A helical minibinder against a Rhododendron EVE domain-containing protein

A loop tryptophan, flanked by acidic residues, marks the site considered here on an EVE domain-containing protein from Rhododendron. The binder is a helical miniprotein of 93 residues. All structures and binding effects below are computed, not measured.

Target sequence: MGREKQYWLLKTEPGEWSWEDQSANGGLSKWDGVRNKQAQKNLKTMRVGDLCFFYHSGPKLRCVVGVVSVIREWYLDDGDDGGAVDVRAVGEMRRAVDLKEMKGDEGLKGFVLFRQPRLSVVPVGEGLWGRICELGGGFGGDGGGEEEEG

Starting binder sequence: SSSFRGMSREEIVEEAMKDAEELREELIRRYGVEDTLEARARDMKRFIREARRFLKRVEEEEPGADPEEVRRRLRERGREMLEEIMRERRRRQ

The predicted pose of the binder on its target:
Amino acid sequence: MGREKQYWLLKTEPGEWSWEDQSANGGLSKWDGVRNKQAQKNLKTMRVGDLCFFYHSGPKLRCVVGVVSVIREWYLDDGDDGGAVDVRAVGEMRRAVDLKEMKGDEGLKGFVLFRQPRLSVVPVGEGLWGRICELGGGFGGDGGGEEEEG
Amino acid sequence: SSSFRGMSREEIVEEAMKDAEELREELIRRYGVEDTLEARARDMKRFIREARRFLKRVEEEEPGADPEEVRRRLRERGREMLEEIMRERRRRQ
Repeated sequence: MGREKQYWLLKTEPGEWSWEDQSANGGLSKWDGVRNKQAQKNLKTMRVGDLCFFYHSGPKLRCVVGVVSVIREWYLDDGDDGGAVDVRAVGEMRRAVDLKEMKGDEGLKGFVLFRQPRLSVVPVGEGLWGRICELGGGFGGDGGGEEEEG
Repeated sequence: SSSFRGMSREEIVEEAMKDAEELREELIRRYGVEDTLEARARDMKRFIREARRFLKRVEEEEPGADPEEVRRRLRERGREMLEEIMRERRRRQ
């Protein structure tokens, strides 16, 4: 049986690298600087085509704002402390989904994000992925909404 | 709150990004290195993150710093970073 598409959440401090930054320059970036041992294991599990929520983990704003896809699987560059993946922007959430809203949602009970606040690469079950997308109204490029094109 | 009298941190980063993009194109020609979309994305992401880290440190450690001096320092750090990147890329080429 083939591997099913997996879903993740990637944390970034928007004051260092924001969704707006990720969306610019063709939407490509190297996702590096991941030092936590479990987060590195999670990165190594990723495969091309997996989808990740882009999550702003700032002091004031903690929210899912967009979606990226994995376009290059785990690799280790010379001189890096840990491995990285490459991602490409897929689309912006039609409405940002903040942490407070997620914690209050019964469909997200047990989400690893709530229990492991220092984990920067978080697995997201398919059901949780779907629920978060519902809360945000989907994302650009998911095939669901065209009214947002200007 | 205003971080750097008359310009926000993000406005300073945006200005520096434009300067760095122009400088990067010049350095690619000068060093004769290959350029790809992936290389551009990596170089610019590194520049942006370092610029923001620098500005954050200045706000925290030098809370009266002259905004023009801060912008000058950022441009110089950006030049040094991009030159290092191009020298490394040339060595691998």

The tryptophan is the target's W17, with E16, D21 and D32 nearby and L28, K30 and R72 on adjoining strands. The binder lays its second helix across this surface, presenting A41, R42, K45, I48, R49, R52 and R53. Each variant makes one replacement in the running best and is compared with it.

E15L replaces a glutamate in the binder's first helix that has no lasting contact with the target. The change seems to hurt predicted binding, and it is dropped. The variant cannot be placed reliably on the target, and the contacts offer no explanation.

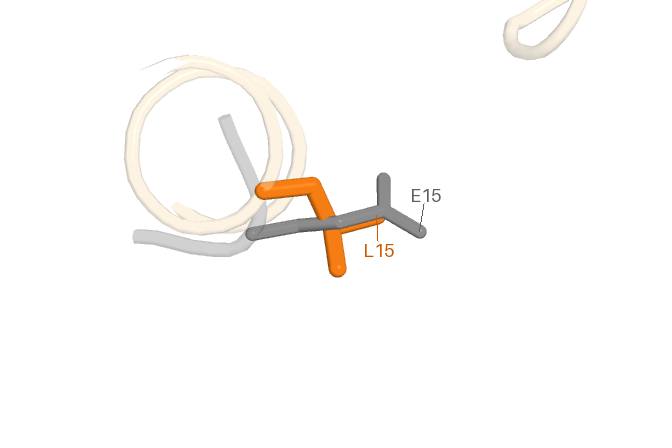
E15L, with no target residue near enough to draw; close-ups show the old side chain in gray, the new one in orange and target residues in blue. In every panel, a dashed line is a polar contact in that particular model; the text counts only contacts that most of the models share.

R40Q removes the charge from a second-helix arginine that only grazes the target's N25. The predicted effect on affinity is detrimental, so R40 stays. The position of this variant on the target is uncertain, and so faint an original contact does little to explain the loss.

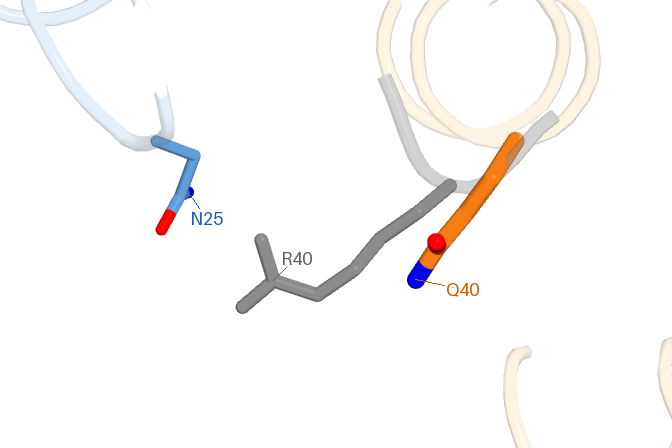
R40Q beside the target's N25.

R42Y replaces a second-helix arginine that rests against the target's K30 and lies close to the like charge of its R72. Under R42Y, the interface is predicted to become much stronger, and this variant becomes the running best. The tyrosine lies against target residues K30 and D86 and hydrogen-bonds to R72 and D86. In the third helix, the binder's R92 gains a salt bridge to the target's D78. The gain probably comes from exchanging a repelled charge for a neutral ring whose hydroxyl can both donate and accept hydrogen bonds.

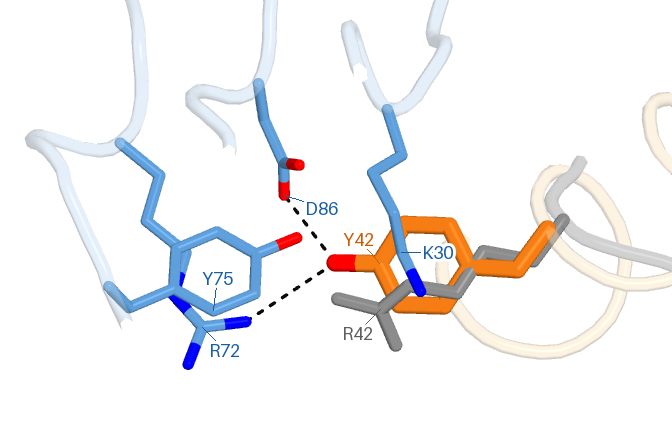
R42Y with target residues K30, R72, Y75 and D86.

R53I replaces a second-helix arginine that leans on the target's E16 and forms a salt bridge with it. The variant shows much poorer predicted binding and is set aside. Isoleucine scarcely reaches E16, and a contact that the binder's E38 makes with the target's L28 in the running best also disappears. A short hydrocarbon cannot pair with a carboxylate, which is the likely cost.

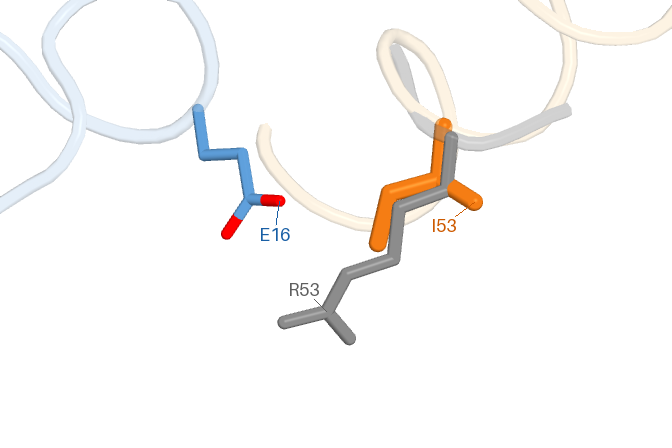
R53I beside the target's E16.

K45I alters the middle of the binding helix, where lysine lies along the target's W17 and hydrogen-bonds to the backbone of its K30. The calculations indicate that K45I strongly disfavors complex formation, so K45 stays. No dependable binding arrangement emerges. Isoleucine presumably lacks both the reach and the donor group that this backbone bond requires.

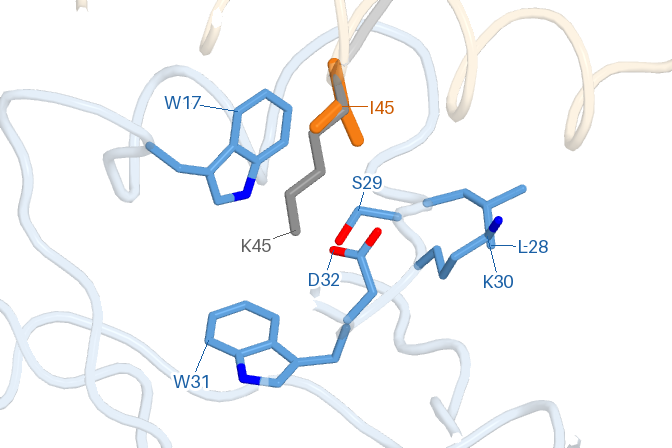
K45I laid onto the earlier design's pose, with target residues including W17, K30 and D32.

R49K changes the next helical turn, where arginine sits against target residues E16 and W17 and forms a salt bridge with D32. The variant is predicted to keep about the same affinity, and the running best retains R49. Lysine only brushes those residues, and the binder's E38 leaves the target's L28. Keeping a positive charge near the acidic loops may be enough, despite the looser fit.

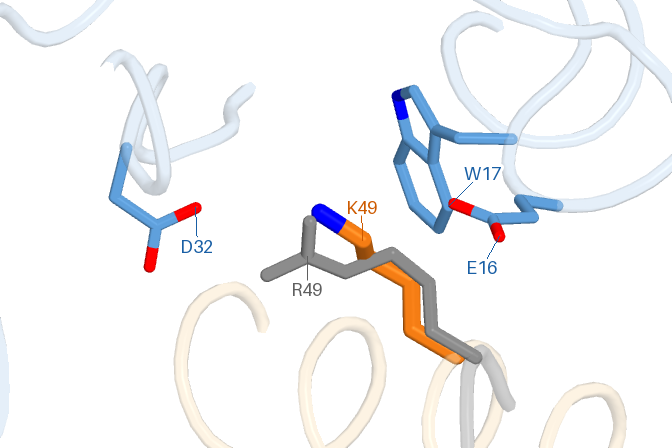
R49K with target residues E16, W17 and D32.

L37I rearranges the branching of a second-helix leucine that just reaches the target's L28. The change seems to do nothing to predicted binding and is not carried forward. Isoleucine makes the same faint contact, suggesting that the interface is indifferent to which of these hydrophobic shapes sits here.

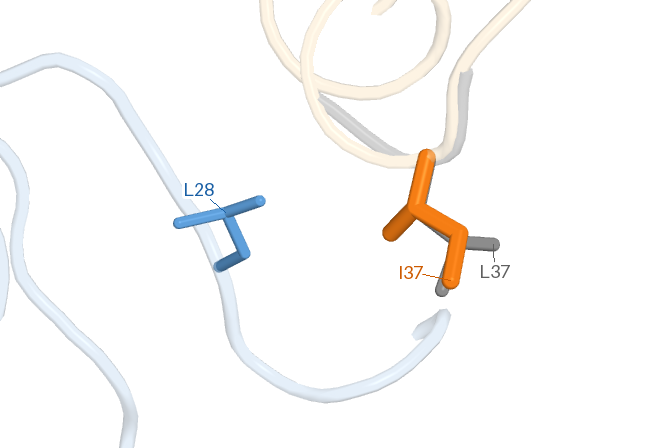
L37I beside the target's L28.

R92K replaces the third-helix arginine that pairs with the target's D78. No appreciable effect on affinity is expected, and R92 stays. Lysine keeps the salt bridge and nestles against D78, while the binder's E88 comes near that same negative charge. Either basic side chain appears able to serve here.

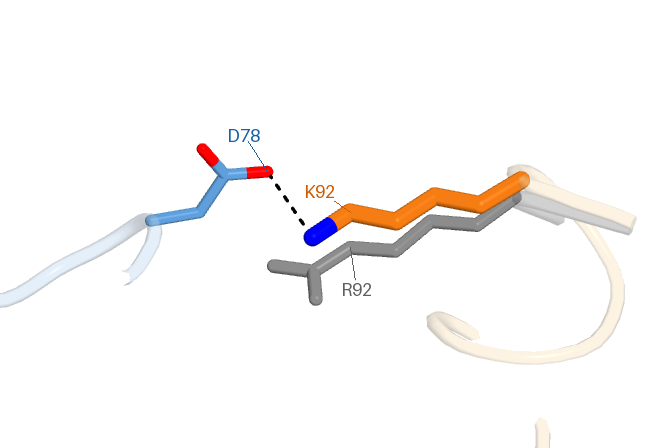
R92K beside the target's D78.

K45F puts an aromatic ring in place of the lysine that spans the target's W17 and the backbone of K30. Under K45F, the modelled interface becomes much weaker, and the replacement is discarded. Phenylalanine touches target residues W17, S29 and K30 but cannot supply the hydrogen bond, and the binder shifts. Its A41 gains a backbone hydrogen bond to the target's N25 and its Y42 meets S29, while the links from Y42 to R72 and from R92 to D78 break. Added hydrophobic contact apparently does not make up for the lost polar ones.

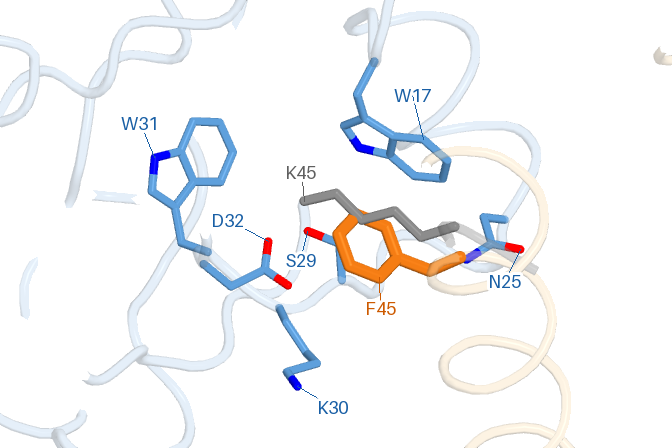
K45F with target residues including W17, S29 and K30.

R52I replaces a second-helix arginine that contacts the target's E16, hydrogen-bonds to its backbone and forms a salt bridge with D21. The variant shows much poorer predicted binding, so the running best is unchanged. The model finds no trustworthy placement for it. A likely reason is that isoleucine offers neither a charge for the aspartate nor a donor for the loop backbone.

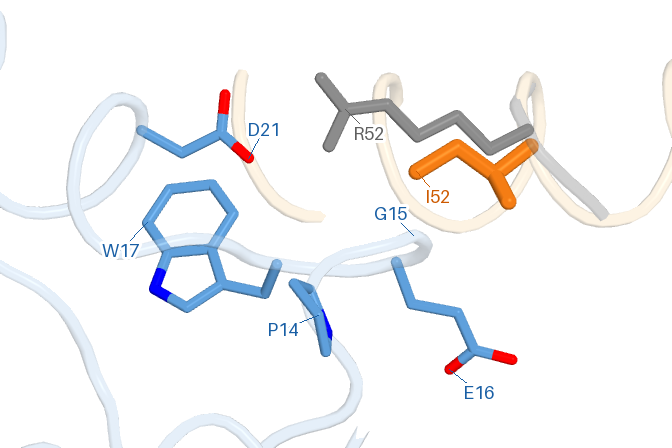
R52I laid onto the earlier design's pose, with target residues including E16, W17 and D21.

R40V puts a short, branched side chain where the binder's arginine skims the target's N25. The calculations indicate that R40V disfavors complex formation, and it is not kept. Valine makes no persistent contact with the target. It is a poor helix former, but that would not account for the earlier loss with glutamine; both replacements, however, remove a positive charge.

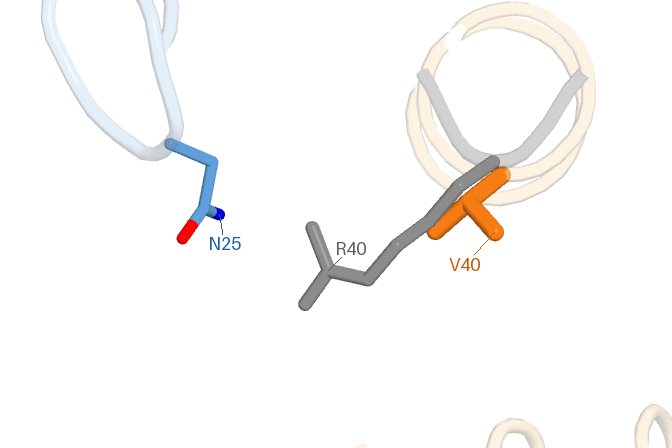
R40V near the target's N25.

R40Y tries a large aromatic residue in place of the same arginine at the fringe of the target's N25. The variant is predicted to lose much of its affinity and is dropped, with no reliable placement on the target. Polar, small hydrophobic and aromatic replacements all fare worse than arginine. Its charge may favor the approach to a largely acidic site or support the binder's own fold, though the contacts establish neither.

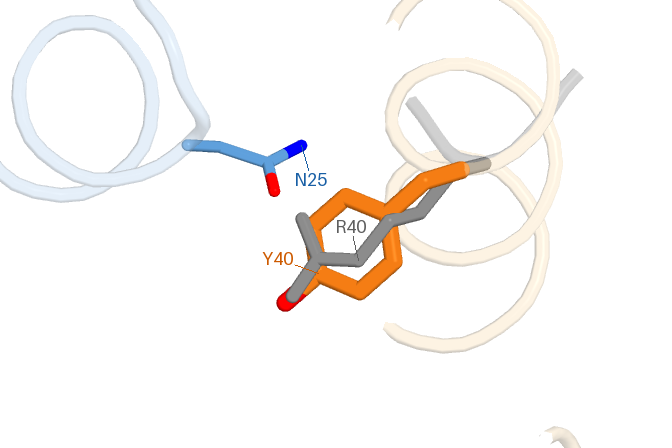
R40Y near the target's N25.

E38S shortens a second-helix glutamate that rests on the target's L28. The change seems to hurt predicted binding badly, so E38 stays. Serine loses touch with the target, and the binder's Y42 loses its hydrogen bond to the target's R72. The L28 contact alone is an unlikely explanation, since R49K gives it up at no evident cost. Glutamate may instead help to steady the helix and position Y42.

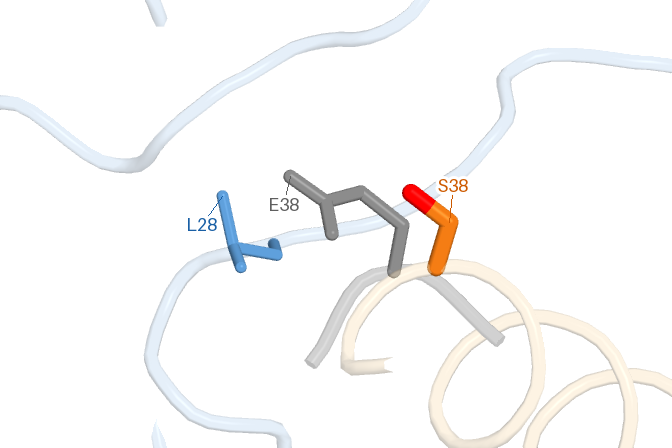
E38S near the target's L28.

I48H replaces the second-helix isoleucine that sits against the target's W17. The predicted effect on affinity is strongly detrimental, and I48 is retained. The variant has no well-defined position on the target. A polar imidazole is probably a poorer partner for this part of the indole ring than a branched hydrocarbon.

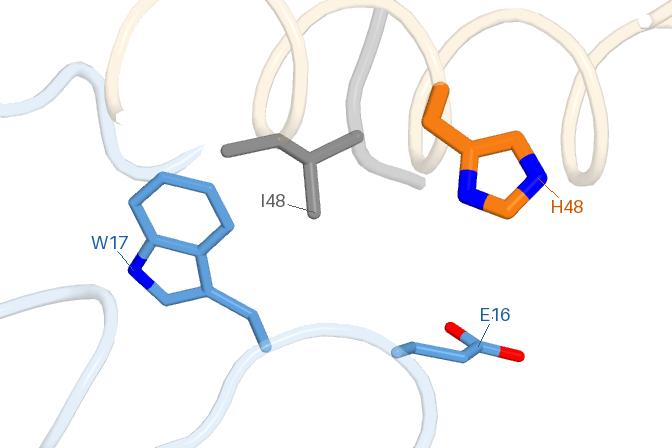
I48H with target residues E16 and W17.

R52K replaces the arginine that bonds to the backbone of the target's E16 and pairs with D21. Under R52K, the interface is predicted to become stronger, and this variant, which also carries R42Y, becomes the running best. Lysine keeps the D21 salt bridge, lies against G15 and E16, and hydrogen-bonds to the backbone of P14 instead. The binder's A41 gains a backbone hydrogen bond to the target's N25, while E38 leaves L28. The compact amine may fit this loop better than a broad guanidinium, while preserving the charge that isoleucine lacks.

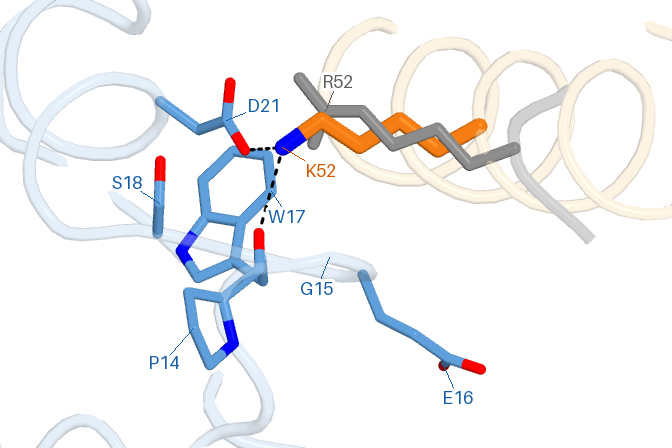
R52K with target residues including P14, G15, E16 and D21.

K45R replaces the lysine that now touches the target's W17 and S29 and bonds to the backbone of K30. The variant shows much poorer predicted binding and is discarded. Arginine keeps the W17 contact and the backbone bond and adds a salt bridge to the target's D32, while the binder's I48 reaches D21. However, the S29 contact goes, and the binder's R49 loses both W17 and D32. The larger group seems to compete with its neighbor. Taken with isoleucine and phenylalanine, this suggests that position 45 needs lysine's slim shape as well as its donor group.

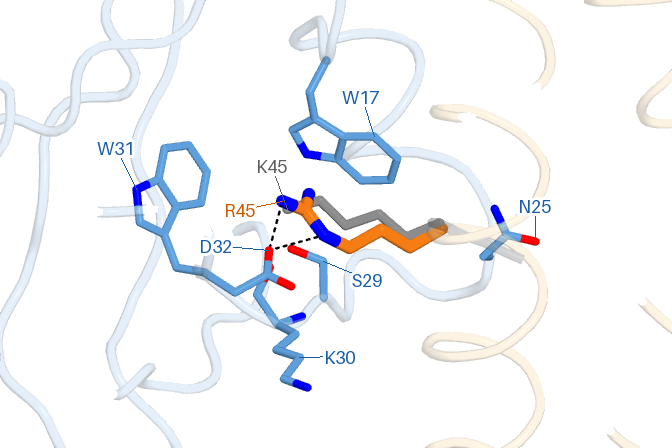
K45R with target residues including W17, S29, K30 and D32.

A16G removes a methyl group from a first-helix position with no sustained target contact. The calculations indicate that A16G is roughly neutral toward complex formation, and A16 stays. Glycine also remains clear of the target. A salt bridge appears between the binder's K45 and the target's D32, without evident benefit.

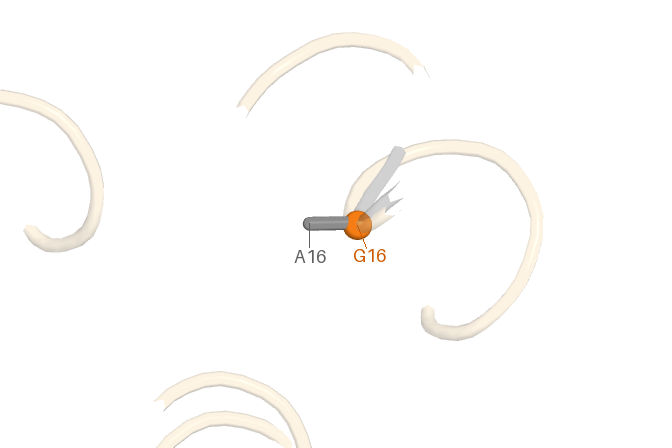
A16G, with no target residue near enough to draw.

Y42S trims the tyrosine that lies against target residues K30 and D86 and hydrogen-bonds to R72 and D86. The variant is predicted to lose affinity, so Y42 stays. Serine makes only glancing contact with K30. Like tyrosine, it is neutral and has a hydroxyl, which suggests that the ring's surface and reach matter beyond simply removing arginine's charge.

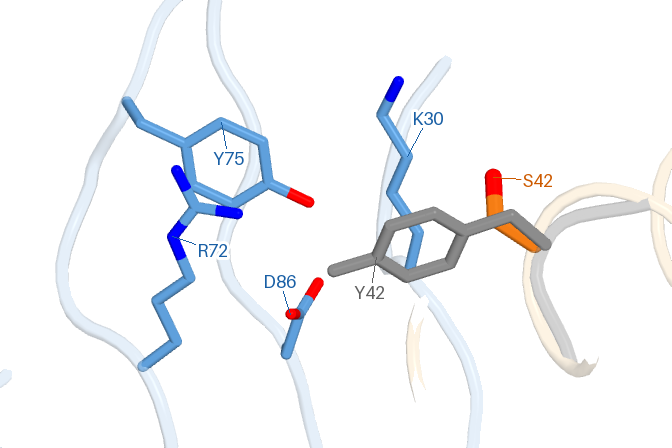
Y42S with target residues K30, R72, Y75 and D86.

The best design overall is R42Y+R52K. Its interface is modelled with confidence, and its predicted binding is far better than that of the starting design.

Final binder sequence: SSSFRGMSREEIVEEAMKDAEELREELIRRYGVEDTLEARAYDMKRFIREAKRFLKRVEEEEPGADPEEVRRRLRERGREMLEEIMRERRRRQ

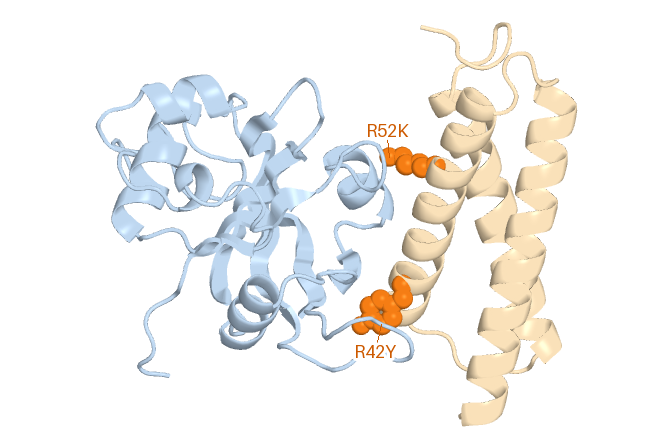
The whole final complex, with the target in pale blue, the binder in pale orange and the side chains changed by R42Y+R52K as orange spheres.

For this target, the predictions favor a helix that covers W17 and supplies positive charges to the acidic residues around it. At binder position 45 they favor lysine, lying along the tryptophan and reaching the target's K30 backbone, and at 48 the hydrophobic isoleucine. Lysine is preferred at 52, facing the target's D21 and loop backbone, and arginine at 53, facing E16. Arginine and lysine serve about equally at 49, near the target's D32, and at 92, near D78. Where the target presents K30, R72 and D86, position 42 does best with tyrosine, neutral and long enough to hydrogen-bond across the patch. Beside it, the binder's A41 meets the target's N25 and L28.

The predictions argue against arginine or a short serine at 42, isoleucine in place of the charges at 52 and 53, histidine at 48, and branched, aromatic or bulkier basic side chains at 45. They also favor keeping the binder's E15, E38 and R40, whose replacements are predicted to weaken binding even though these residues make little or no contact in the final complex.